Client: The target is a bacterial DUF433 domain-containing protein: MNRITLEPGKRGGKPCIRGLRITVYDILSQLSQGATQQEILEDFPELEAEDILAVLSFAADRERKVYSVAV

The starting antibody Fv, numbered sequentially along each chain, is: VH: QVQLVQSGAEVKKPGSSVKVSCKASGYTLGFRNINWVRQAPGQGLEYLGIIYDFDGEANYNEKFKGRVTITADKSTSTAYMELSSLRSEDTAVYYCARREYIKGGGGGPPYVWGQGTMVTVSS VL: DVVMTQSPLSLPVTLGQPASISCRSSQSLLKDGIFTYLYWFQQRPGQSPRRLIYQASKRDSGVPDRFSGSGSGTDFTLKISRVEAEDVGVYYCMQVITTVRTFGQGTKLEIK

A model of the two together, with the target as the first chain:
Amino acid sequence: MNRITLEPGKRGGKPCIRGLRITVYDILSQLSQGATQQEILEDFPELEAEDILAVLSFAADRERKVYSVAV
Amino acid sequence: QVQLVQSGAEVKKPGSSVKVSCKASGYTLGFRNINWVRQAPGQGLEYLGIIYDFDGEANYNEKFKGRVTITADKSTSTAYMELSSLRSEDTAVYYCARREYIKGGGGGPPYVWGQGTMVTVSS
Amino acid sequence: DVVMTQSPLSLPVTLGQPASISCRSSQSLLKDGIFTYLYWFQQRPGQSPRRLIYQASKRDSGVPDRFSGSGSGTDFTLKISRVEAEDVGVYYCMQVITTVRTFGQGTKLEIK
């Protein structure tokens, strides 16, 4: 996904959003605790609605690839 | 439910520093963005800054010119605000606040505020 | 920096009468064409602030429906349809469109 970035030295190399210091995990953690998309956008005003979708797409693709490797 | 409990009142001399703590009591709740706000006696609310959940990234109101440092300790669910080079104008109640996500479903969760910490700067 | 300007700063109101508080931002608080990034807070005497309204017009849980918010872009209004004694306090607007938030100056509501 073009919106997910990997930069050595930033957040320990964890997947971030568009070069921001906000990680995929940071957003997934908020969602898992019951945050709505709009609440996240209010809490992280640097984000766009498409960033939330990119986070979810990234996570879904990672889950699919893990199972493909095990096969 | 979630409570934000702040450290006790402090009396400080000009030129010194103060560090106010803000502990989240709902341990199973993730550490969220913590906002810091102050209110001088008889005055309005003034935003100091915000710390994002982990990596310690904080953003500050430029008015304070690097005198404010906001940090967090994830292992204790505690955020800190340190204000250095104190002046009499820094006498205020200091608040921490965060969004609460209420169990059982979404929509419009209240902001949870700490009880406030009075910091008095006087000779 | 986003500057938030409230008026009036002092608002004496007769019990049972309506009250209206204005808030203006120095830049638009509308994002993505549909999201409005404005909160209203109430601070009763001696208490921590409490959010009343989010997204300019939506009430938080437990907020009486006599409170309503409206506005778009840069101009916003908080209305109380019938003021009650418990409504005494200071009301603040706050923008949440930037990471460093900004409050209005506050409007002190008093019963006259």

Consultant: Every structure and binding effect here is a computer prediction, not a measurement.

Client: The first round combines VH Y111R in CDR-H3 with VL I97F and T98H in CDR-L3. The tyrosine grazes target D43, the others target P45. How does predicted affinity change?

Consultant: It falls, so the starting design remains the running best. The variant cannot be placed reliably on the target, and those faint original contacts don't explain the loss.

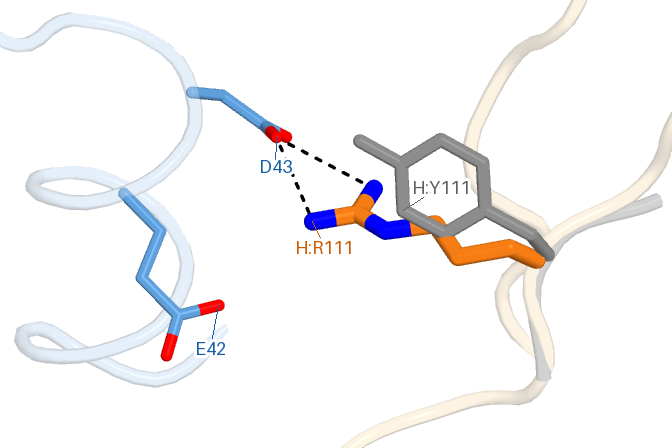
VH Y111R beside target E42 and D43, with the old side chain gray, the new orange and target residues blue. The close-ups each come from a single predicted structure, whose polar contacts are dashed; the discussion ignores those that don't recur across predictions.

Client: VH R99 in CDR-H3 salt-bridges target E42 and D43. In CDR-L3, VL V96 grazes E42 and VL R101 hydrogen-bonds its backbone. Is VH R99S with VL V96A and R101F worth pursuing?

Consultant: No, predicted binding is far worse, and no trustworthy pose emerges. Removing positive charges facing an acidic helix is the likely cause.

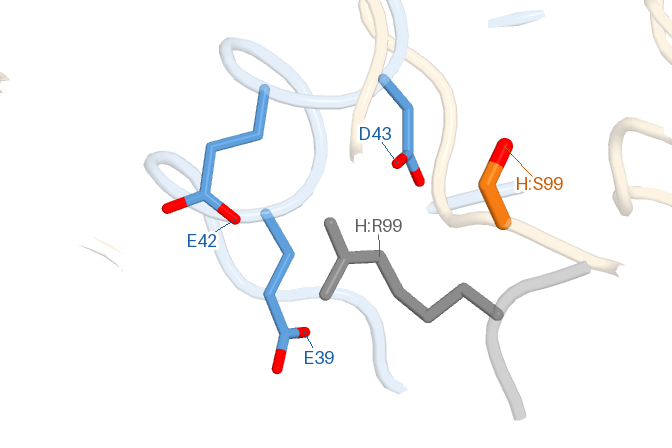
VH R99S, overlaid on the earlier pose, near target E39, E42 and D43.

Client: In CDR-H2, VH Y52 hydrogen-bonds target E46 and VH E57 salt-bridges target R21; in CDR-L1, VL Y39 hydrogen-bonds target E42. Is VH Y52F and E57L with VL Y39D predicted to bind less well than the running best?

Consultant: Yes, predicted binding is weaker. Those polar links vanish, although the phenylalanine and leucine still lie against the target. The aspartate sits near E42 and probably repels it.

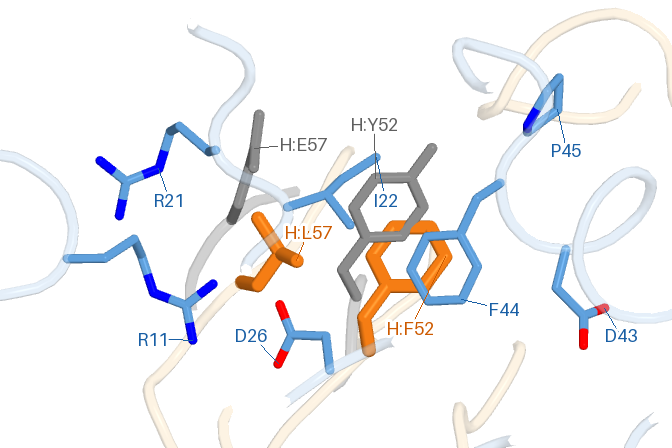
VH Y52F and E57L near target R21, I22 and F44.

Client: What happens with VH L29S plus VL F35Y, Y37F and T99L? VH L29 in CDR-H1 makes no lasting contact. The CDR-L1 rings cover target Q38, L41 and E42, and VL T99 in CDR-L3 hydrogen-bonds target E46.

Consultant: Predicted binding goes up, making this the running best. VL Y35 adds a hydrogen bond to target Q37, VL F37 retains its packing, and VL L99 meets target P45. The added hydroxyl and nonpolar contact plausibly help, but no mutation is isolated.

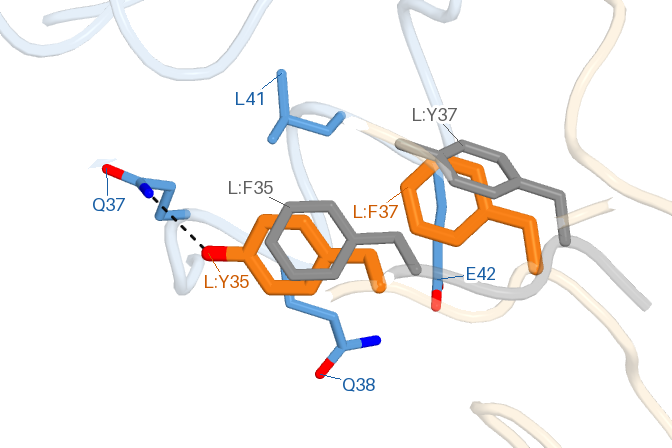
VL F35Y and Y37F beside target Q37, Q38, L41 and E42.

Client: VH R99 rests against target E39 while pairing with E42 and D43. Describe the change in predicted affinity from VH R99K.

Consultant: Predicted affinity falls. Lysine keeps the salt bridges but leans on D43 instead of E39. Arginine's broader tip may fit these particular surroundings better.

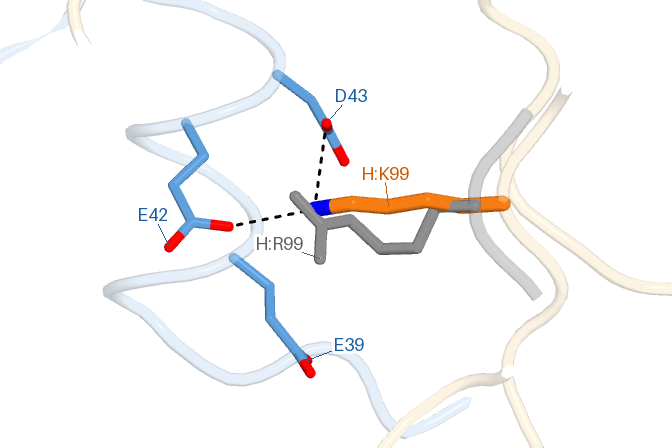
VH R99K among target E39, E42 and D43.

Client: Is VH R99K worth pursuing together with VH Y52R and P109G? The tyrosine contacts target F44 and E46, and the CDR-H3 proline rests on target E39.

Consultant: Yes, it is predicted to bind better, and all three mutations enter the running best. VH R52 salt-bridges E46 and hydrogen-bonds the target's D43 backbone. VH K99 now pairs with E39, which the glycine only brushes. Since R99K loses alone, its companions presumably supply the gain, perhaps through the new charge pair or a freer loop.

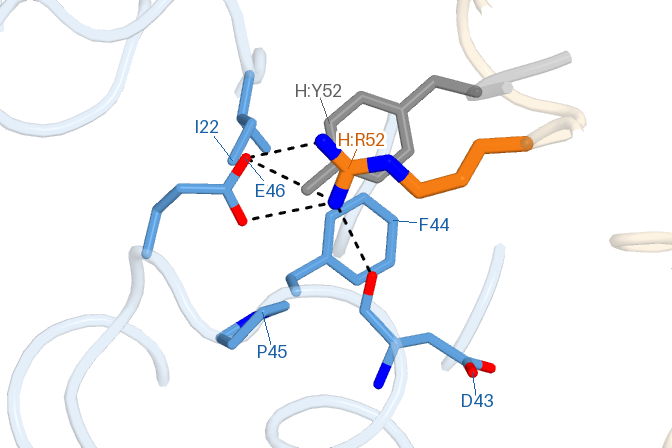
VH Y52R near target D43, F44 and E46.

Client: VH F54 in CDR-H2 nestles against target I22, D26 and F44. Would VH F54H be expected to bind less well than the running best?

Consultant: No, predicted binding is comparable, and phenylalanine stays. Histidine keeps those contacts, and its backbone hydrogen-bonds target R11. Either flat ring seems to fill the space.

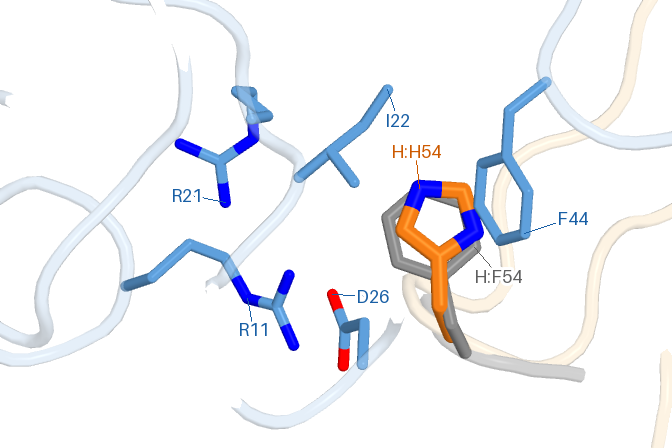
VH F54H among target R11, I22, D26 and F44.

Client: VL F37 covers target Q38, L41 and E42. VL Y39 and R101 hydrogen-bond E42, and the arginine also pairs with target D43. What happens with VL F37R, Y39T and R101K?

Consultant: Predicted binding drops sharply. VL R37 hydrogen-bonds Q38 but lacks the ring's packing, threonine loses steady contact, and lysine scarcely reaches E42. Together they probably dismantle the hold around that glutamate.

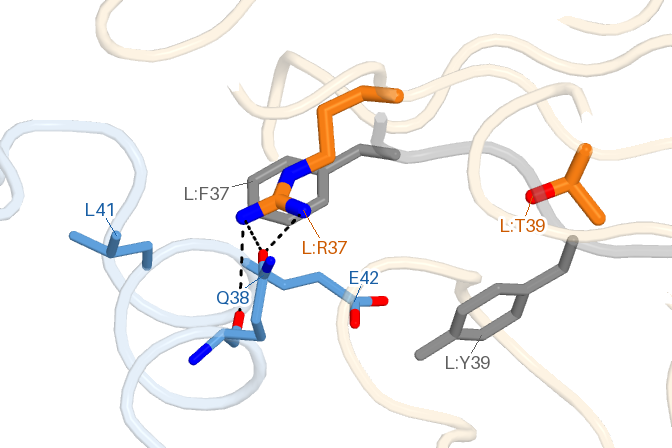
VL F37R and Y39T beside target Q38, L41 and E42.

Client: How does predicted affinity respond to VH E100R with VL F37Y and V96N? The CDR-H3 glutamate grazes target E39, the ring covers that same helix, and the valine rests on target E42.

Consultant: It falls. Asparagine gains a hydrogen bond to E42's backbone, but tyrosine loses the packing on target Q38 and arginine finds no steady partner. VH Y101 also leaves target Q33 and G34, so lost packing may outweigh the new polar contacts.

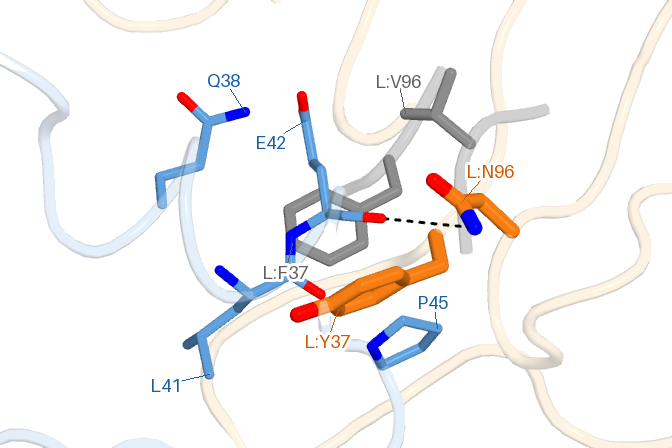
VL F37Y and V96N near target Q38, L41, E42 and P45.

Client: Is VH I102N with VL F37R and L99F worth pursuing? The CDR-H3 isoleucine skims target G34, the ring spans target Q38, L41 and E42, and the leucine meets target P45.

Consultant: No, binding is predicted to be far worse. Asparagine stays peripheral, arginine retains the ring's partners, and VL F99 touches target P45 and E46. Elsewhere, VH K103 loses target Q33 and G34. The contacts don't explain so large a drop, though both F37R variants fare badly, suggesting charge fits poorly beside nonpolar L41.

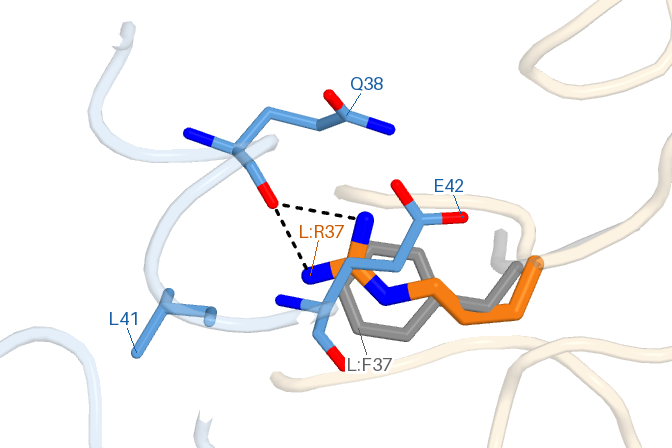
VL F37R beside target Q38, L41 and E42.

Client: VL D32 in CDR-L1 lies against target E48 and A49, hydrogen-bonding the latter's backbone. Would VL D32E be expected to bind the target less well?

Consultant: No, it is predicted to bind better, and this becomes the running best. Glutamate keeps the same contacts, while the VL T36 backbone gains a hydrogen bond to target Q38. The extra methylene may let the loop settle more comfortably.

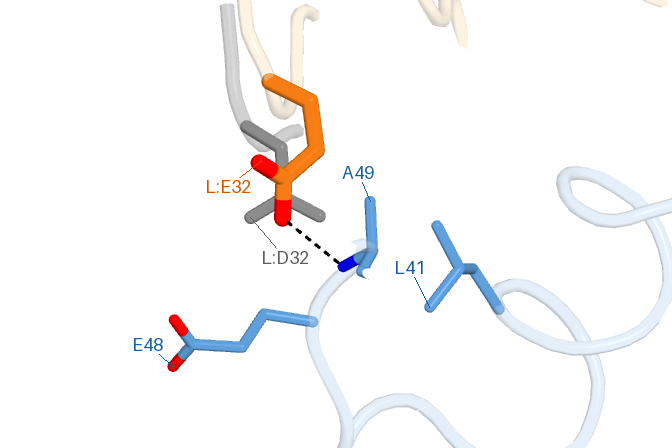
VL D32E near target L41, E48 and A49.

Client: What happens with VH F54H plus VL Y35F and I97L? VH F54 still covers target I22, D26 and F44, the tyrosine hydrogen-bonds target Q37, and the isoleucine brushes target P45.

Consultant: Predicted binding stays about level, so the running best stands. Histidine behaves as before, and leucine remains marginal. VL F35 trades the hydrogen bond for packing against target Q37 and A49, possibly an even exchange.

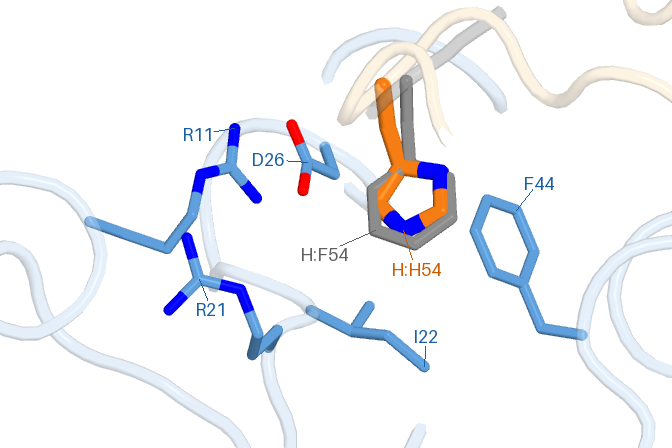
VH F54H beside target R11, I22, D26 and F44.

Client: VH G107 in CDR-H3 lightly touches target T36 and E39. Describe the change in predicted affinity from VH G107K.

Consultant: Predicted affinity holds steady, and glycine stays. Lysine merely skims T36 and forms no salt bridge with E39. Placing a positive charge near an acid is apparently not enough.

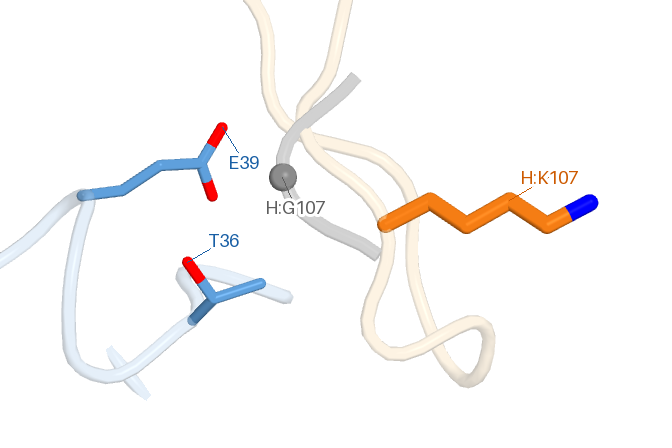
VH G107K near target T36 and E39.

Client: Is VH N33P, R52Y and F54H with VL E32D worth pursuing? The CDR-H1 asparagine grazes target D43, the arginine pairs with target E46, the phenylalanine covers its usual patch, and the glutamate holds target A49.

Consultant: No, predicted binding is worse. Proline and tyrosine rest on D43 and aspartate keeps A49, but the E46 salt bridge disappears and histidine loses target I22 and F44. Undoing the favorable VL D32E probably contributes, as may the lost charge pair.

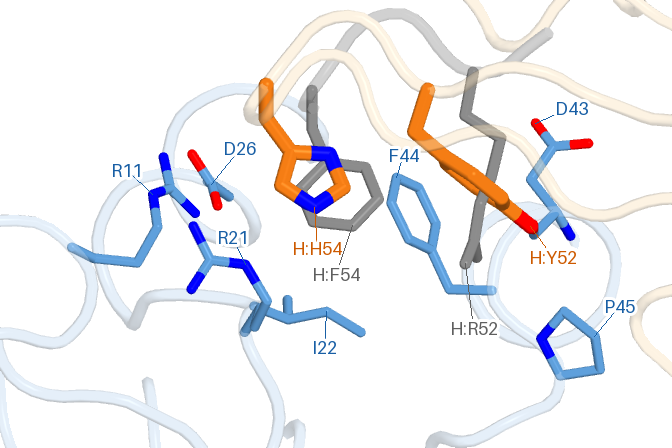
VH F54H and R52Y near target R11, D26, D43 and F44.

Client: VH R32 in CDR-H1 hydrogen-bonds target Q33, VL E32 bonds to the target's A49 backbone, and VL R101 holds target E42 and D43. Is VH R32Y with VL E32I and R101G expected to bind less well than the running best?

Consultant: Yes, it is predicted to bind more weakly. Tyrosine and glycine make no lasting contact, and isoleucine touches A49 but has no polar group to bond with it. These lost polar links likely share the blame.

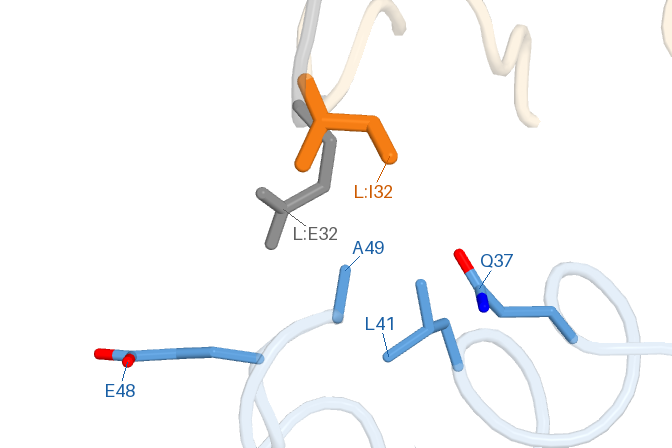
VL E32I near target Q37, L41, E48 and A49.

Client: Which design comes out best overall?

Consultant: The one carrying VH L29S, Y52R, R99K and P109G with VL D32E, F35Y, Y37F and T99L. Its interface is confidently modelled, and it is predicted to bind far better than the start: VH: QVQLVQSGAEVKKPGSSVKVSCKASGYTSGFRNINWVRQAPGQGLEYLGIIRDFDGEANYNEKFKGRVTITADKSTSTAYMELSSLRSEDTAVYYCARKEYIKGGGGGGPYVWGQGTMVTVSS VL: DVVMTQSPLSLPVTLGQPASISCRSSQSLLKEGIYTFLYWFQQRPGQSPRRLIYQASKRDSGVPDRFSGSGSGTDFTLKISRVEAEDVGVYYCMQVITLVRTFGQGTKLEIK

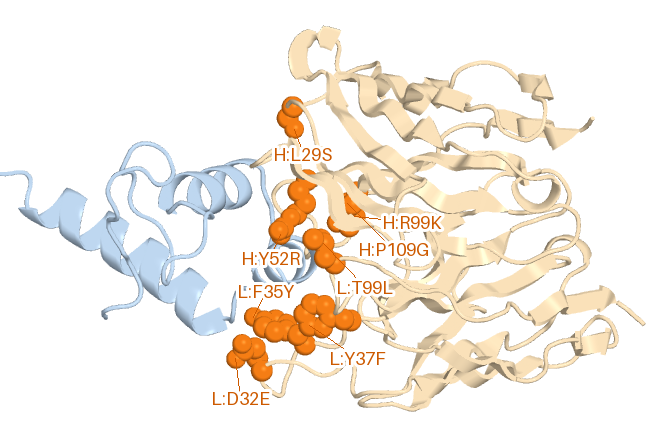
The final complex, with the target pale blue, the binder pale orange and mutated side chains as orange spheres.

Client: What does this target want from a binder?

Consultant: The predictions favor positive side chains that pair directly with its acids: VH K99 with target E39, VL R101 with D43, and VH R52 with E46. Whether lysine or arginine suits VH 99 appears to depend on its surroundings.

They also favor rings at VL 35 and 37 over target Q38 and L41, tyrosine at VL 39 reaching target E42, and phenylalanine or histidine at VH 54. Glutamate beats aspartate at VL 32, beside the target's A49 backbone.

They disfavor variants that strip those positive charges, put an acid next to target E42, or place arginine at VL 37. Extra positive charge without a partner brings no predicted gain.